# Designing an antibody against a Trm112 family protein

How can a binder cover a greasy surface that is ringed with negative charge? That is the problem at this site on a Trm112 family protein from Actinomycetes, where valine, isoleucine and proline lie among aspartates and glutamate. Nonpolar side chains favor burial, while carboxylates need water or a polar partner.

Target sequence: MAGAPAGSGEPWREEWVRSLLRCPVDHAELRDVALADEVAGLACTDAGHRVAYPVIDGVPVLLVDDAVPLG

The binder is an antibody Fv. Its residues are marked VH or VL and numbered sequentially along each chain, without an antibody numbering scheme.

Starting design: VH: QVQLVQSGAEVKKPGSSVKVSCKASGYIFRFHPINWVRQAPGQGLEWMGRVLAIHDSTDYAEKFKKRVTITADKSTSTAYMELSSLRSEDTAVYYCARSRRKTYVLAYWGQGTLVTVSS VL: EIVLTQSPDFQSVTPKEKVTITCSANSAVSSIYWYQQKPDQSPKLWVHGNSKLESGVPSRFSGSGSGTDFTLTINSLEAEDAATYYCHHATRDDFTFGGGTKVEIK

All structures and outcomes here are computed, with nothing measured. Each round tests a mutation against the baseline, the best design so far.

## 1. What does VH p.His32Tyr do?

The modelled interaction gets weaker. VH His32, in CDR-H1, rests against target Asp37. With tyrosine the complex has no reliable predicted arrangement, so its contacts cannot be read. The larger ring may fit poorly here.

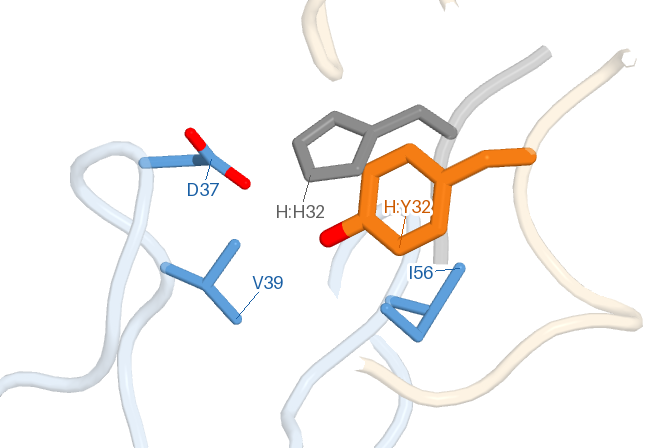
VH p.His32Tyr near target Asp37, Val39 and Ile56, with the old side chain gray, the new one orange and target residues blue. Dashes in these pictures mark polar contacts in a single prediction; some don't hold up in repeat predictions, and the text doesn't count them.

## 2. How does VH p.Phe31Val fare?

It weakens the modelled interaction. Neighboring VH Phe31 lies across target Val39, Pro54, Ile56 and Val68, and the valine variant yields no dependable pose. Valine is also hydrophobic, but probably too short to span this patch.

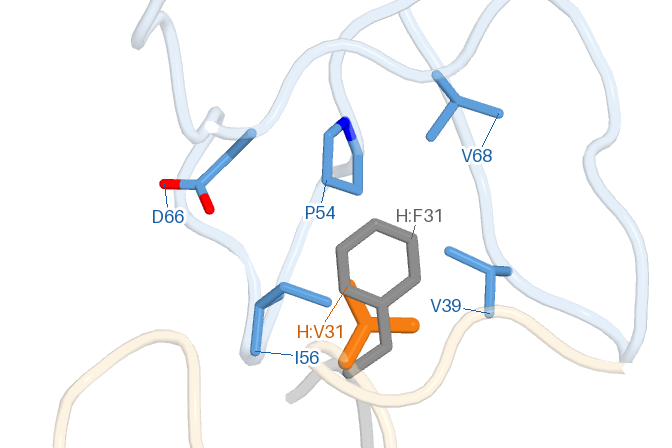
VH p.Phe31Val with target Val39, Pro54, Ile56, Asp66 and Val68.

## 3. What follows from VH p.Arg101Ala?

The modelled interaction gets much stronger, and this design becomes the baseline. VH Arg101, in CDR-H3, packs against target Glu38 and forms a salt bridge with it. Alanine gives up the bridge but touches both Glu38 and Val39. A methyl group may sit more snugly against this strand than a long, flexible side chain, outweighing the lost charge pair.

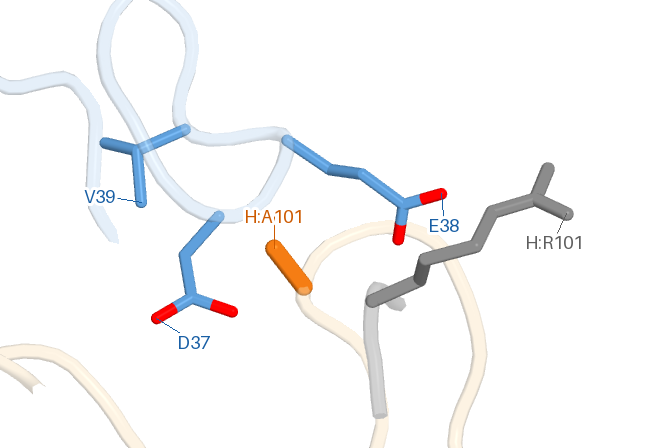
VH p.Arg101Ala beside target Asp37, Glu38 and Val39.

## 4. How does VH p.His32Tyr behave alongside VH Ala101?

The modelled interaction is weaker. Where histidine simply leans on target Asp37, tyrosine also touches Val39 and hydrogen-bonds to the backbone of Ala36 and Asp37. These added contacts do not explain the decline.

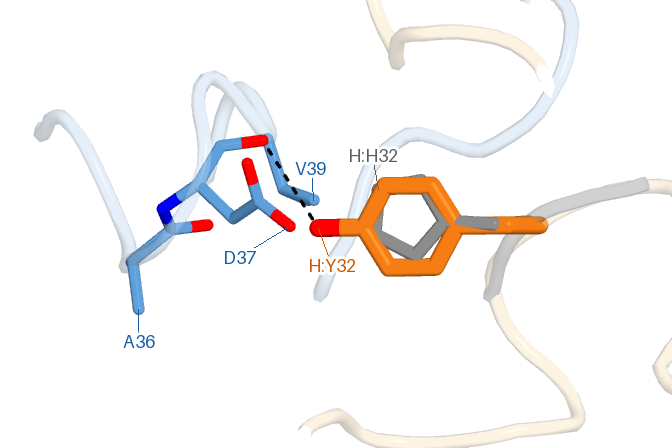
VH p.His32Tyr with target Ala36, Asp37 and Val39.

## 5. Does VH p.Arg100Ser make a difference?

The modelled interaction is about the same, so the baseline stays. VH Arg100, in CDR-H3, only grazes target Glu38, and serine makes no lasting contact. There seems to be little to lose in this design.

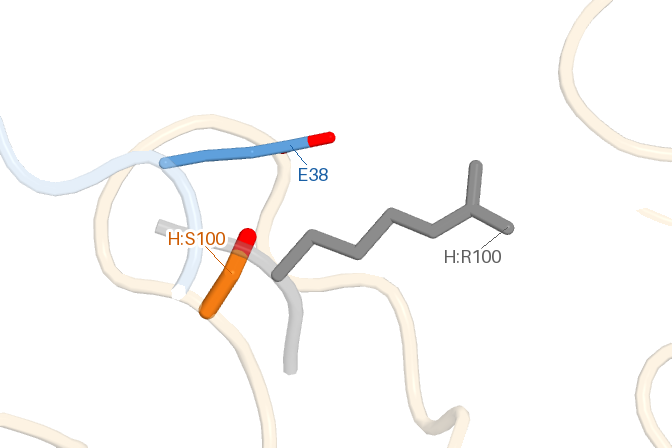
VH p.Arg100Ser near target Glu38.

## 6. What happens with VH p.Tyr27Glu?

The modelled interaction becomes much weaker. VH Tyr27, in CDR-H1, just brushes target Asp37, yet the glutamate variant cannot be placed with confidence. The new carboxylate may repel Asp37, or the loop may need the aromatic ring to hold its shape.

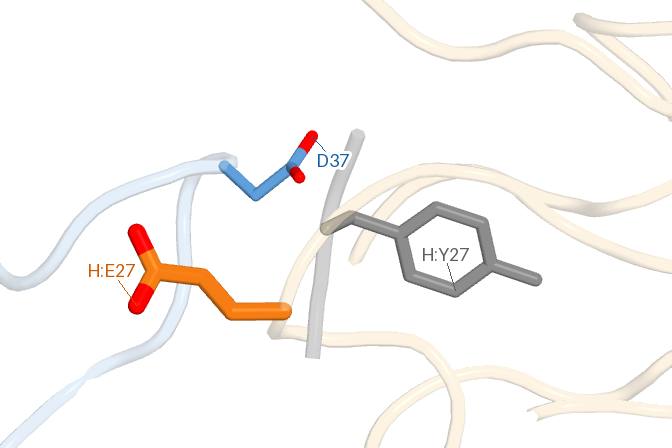
VH p.Tyr27Glu near target Asp37, with the variant laid onto the earlier design's pose.

## 7. What is the effect of VL p.Ser51Thr?

It leaves the modelled interaction essentially unchanged and is not kept. Neither serine nor threonine at this CDR-L2 position stays in touch with the target, so the extra methyl group apparently has nothing to engage.

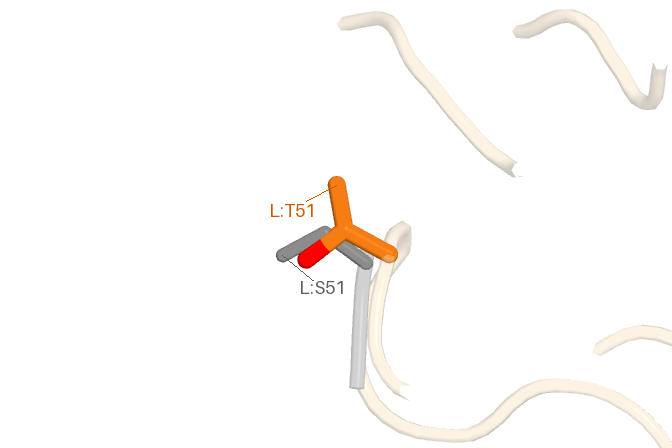
VL p.Ser51Thr, with no target residue close enough to be drawn.

## 8. Where does VH p.Arg98Ser lead?

It leads to a weaker modelled interaction. VH Arg98, in CDR-H3, forms a salt bridge with target Asp37, which the short, neutral serine cannot replace. VH His32 also loses its packing on Asp37, and VH Ala101 its packing on Glu38. The bridge may therefore help seat the surrounding residues.

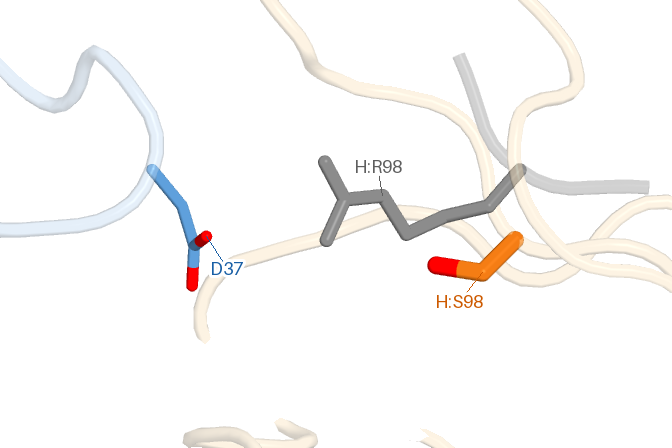
VH p.Arg98Ser and target Asp37.

## 9. And VH p.Arg98Gly?

The modelled interaction gets far weaker. Glycine makes no steady contact, so the bridge to target Asp37 disappears, along with the packing of VH His32. VH Lys102 also comes close to target Arg13, a like charge. That repulsion and glycine's flexibility may add to the cost of losing the bridge.

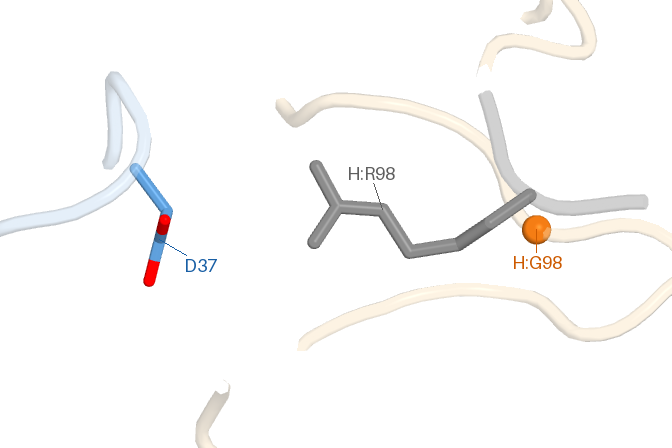
VH p.Arg98Gly and target Asp37.

## 10. What comes of VH p.Phe31Leu?

A much weaker modelled interaction results. In this baseline VH Phe31 covers target Pro54, Ile56 and Val68, whereas leucine gives no trustworthy pose. Together with the valine result, this suggests that the patch needs a broad, flat ring as well as hydrophobicity.

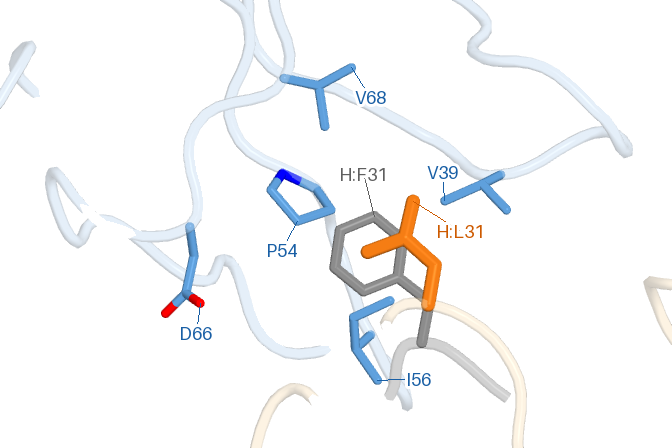
VH p.Phe31Leu with target Val39, Pro54, Ile56, Asp66 and Val68.

## 11. How does the design respond to VH p.Pro33Ser?

The modelled interaction gets stronger, and serine joins VH Ala101 in the baseline. Neither residue at this CDR-H1 position holds a contact with the target, so contacts offer no explanation. Removing proline's backbone constraint might let VH Phe31 and His32 settle more comfortably.

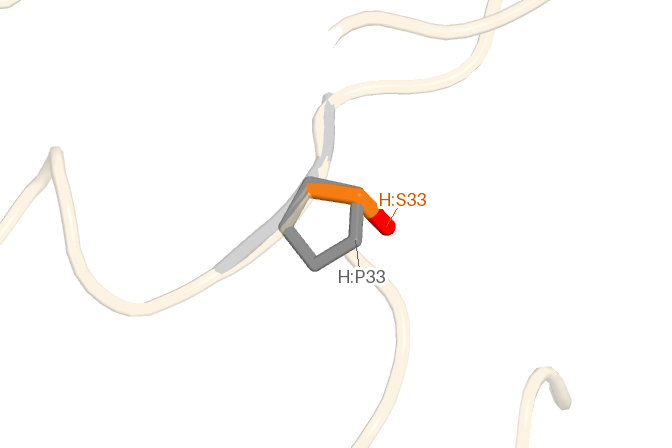
VH p.Pro33Ser, with no target residue near enough to be drawn.

## 12. What does VH p.His32Tyr do next to VH Ser33?

It greatly weakens the modelled interaction. Tyrosine trades histidine's packing on target Asp37 for a hydrogen bond to that residue's backbone and a contact with Val39, which VH Phe31 now touches too. Meanwhile VH Arg30 loses its hydrogen bond to the backbone of target Asp65, and VH Leu52 loses contact with Asp57.

Tyrosine has now fared worse in every background tried. Its bulk may shift the binder at the expense of the wider fit.

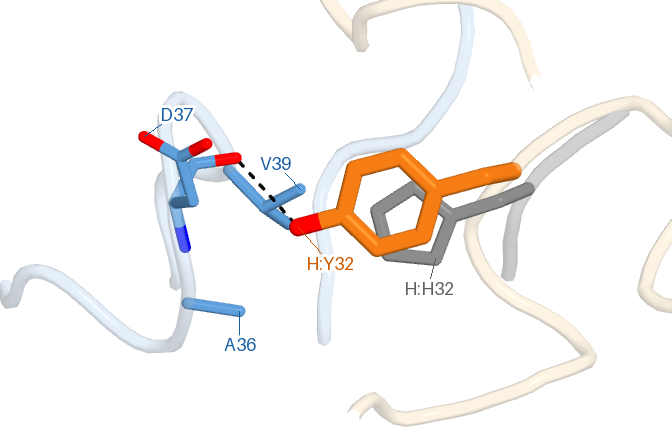
VH p.His32Tyr beside target Ala36, Asp37 and Val39.

## 13. How does VH p.Arg100Ser fare in this baseline?

This time the modelled interaction weakens. Serine replaces arginine's glancing contact with a hydrogen bond to target Glu38, but VH Ala101 stops packing on that residue. Given the neutral result in round 5, the value of VH Arg100 seems to depend on how the loop sits in each design.

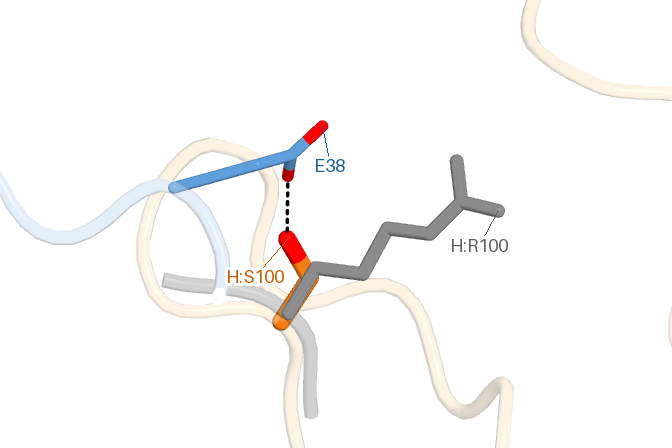
VH p.Arg100Ser and target Glu38.

## 14. What changes with VH p.Ile54Phe?

The modelled interaction is much weaker. At this CDR-H2 position, isoleucine and phenylalanine both pack against target Ile56, Val61 and Asp66. The losses lie elsewhere: VH His55 gives up its packing and backbone hydrogen bond with Ile56, and VH Arg30 its bond to the backbone of Asp65. The larger ring probably pushes these neighbors out of place.

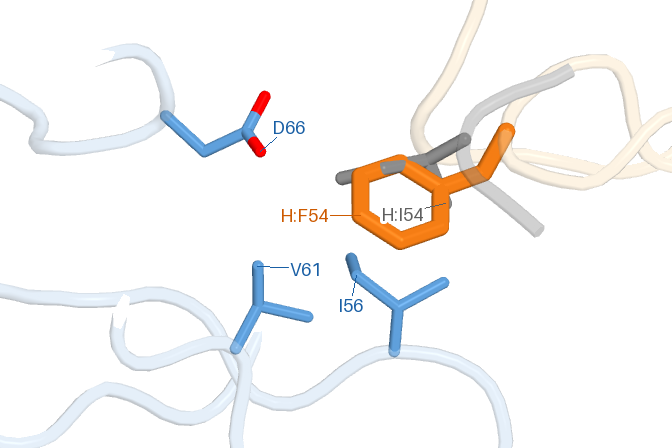
VH p.Ile54Phe with target Ile56, Val61 and Asp66.

## 15. What about VH p.His55Phe?

The modelled interaction strengthens, and the mutation enters the baseline. VH His55, also in CDR-H2, touches target Ile56 and Val59 and hydrogen-bonds to the Ile56 backbone. Phenylalanine cannot make that bond, but keeps the packing and extends it to Val61. Covering these nonpolar side chains appears to be worth more than the polar contact.

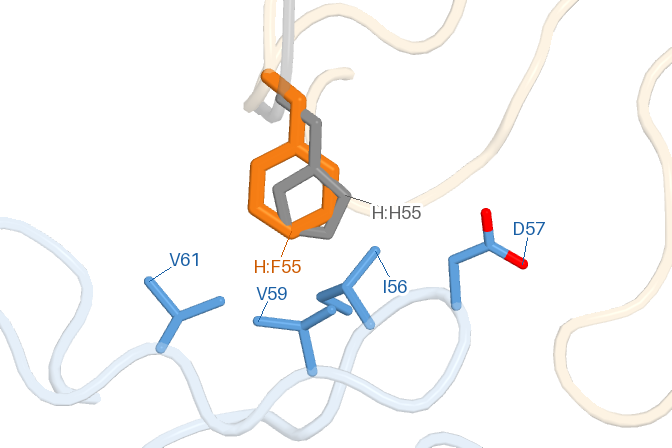
VH p.His55Phe near target Ile56, Asp57, Val59 and Val61.

## 16. Does VH p.Tyr104Phe alter the result?

The modelled interaction holds about level, and tyrosine is retained. VH Tyr104, in CDR-H3, hydrogen-bonds to target Asp57, while phenylalanine, lacking the hydroxyl, scarcely reaches it. The bond seems to add little, perhaps because water is a comparable partner.

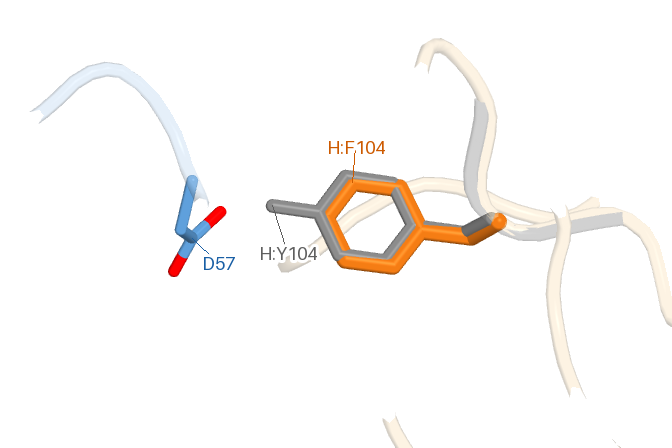
VH p.Tyr104Phe and target Asp57.

## What does this target want from a binder?

The best design overall carries VH p.Pro33Ser + p.His55Phe + p.Arg101Ala. Its modelled interaction is far stronger than that of the starting design, and its interface is predicted with confidence.

Final design: VH: QVQLVQSGAEVKKPGSSVKVSCKASGYIFRFHSINWVRQAPGQGLEWMGRVLAIFDSTDYAEKFKKRVTITADKSTSTAYMELSSLRSEDTAVYYCARSRAKTYVLAYWGQGTLVTVSS VL: EIVLTQSPDFQSVTPKEKVTITCSANSAVSSIYWYQQKPDQSPKLWVHGNSKLESGVPSRFSGSGSGTDFTLTINSLEAEDAATYYCHHATRDDFTFGGGTKVEIK

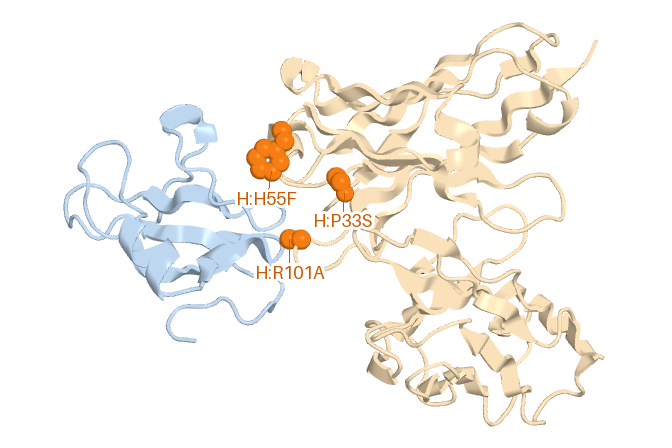
The whole final complex, with the target pale blue, the binder pale orange and side chains that differ from the start shown as orange spheres.

The predictions favor nonpolar side chains of the proper shape over the hydrophobic patch. VH Phe31 covers target Pro54, Ile56 and Val68, and VH Phe55 covers Ile56, Val59 and Val61. VH Ile54 is preferred to a ring, and VH Leu52, though never varied, adds packing on Ile56.

Around the patch, the predictions favor positive partners for the carboxylates. The best evidence is for VH Arg98, paired with target Asp37. In the final model VH Arg100 also forms a salt bridge with Glu38, while the untested VH Arg30 and VL Arg92 pair with Asp66 and Asp57, respectively. Charge is not always preferred, however: VH position 101 does much better with a small alanine against Glu38 and Val39. Serine is also favored over proline at VH 33, without any steady contact of its own.

The models argue against smaller aliphatic residues at VH 31, tyrosine at VH 32, phenylalanine at VH 54, glutamate at VH 27, and removing the arginine at VH 98. An added hydrogen bond is no guarantee of stronger predicted binding, so check what each mutation does to the contacts around it.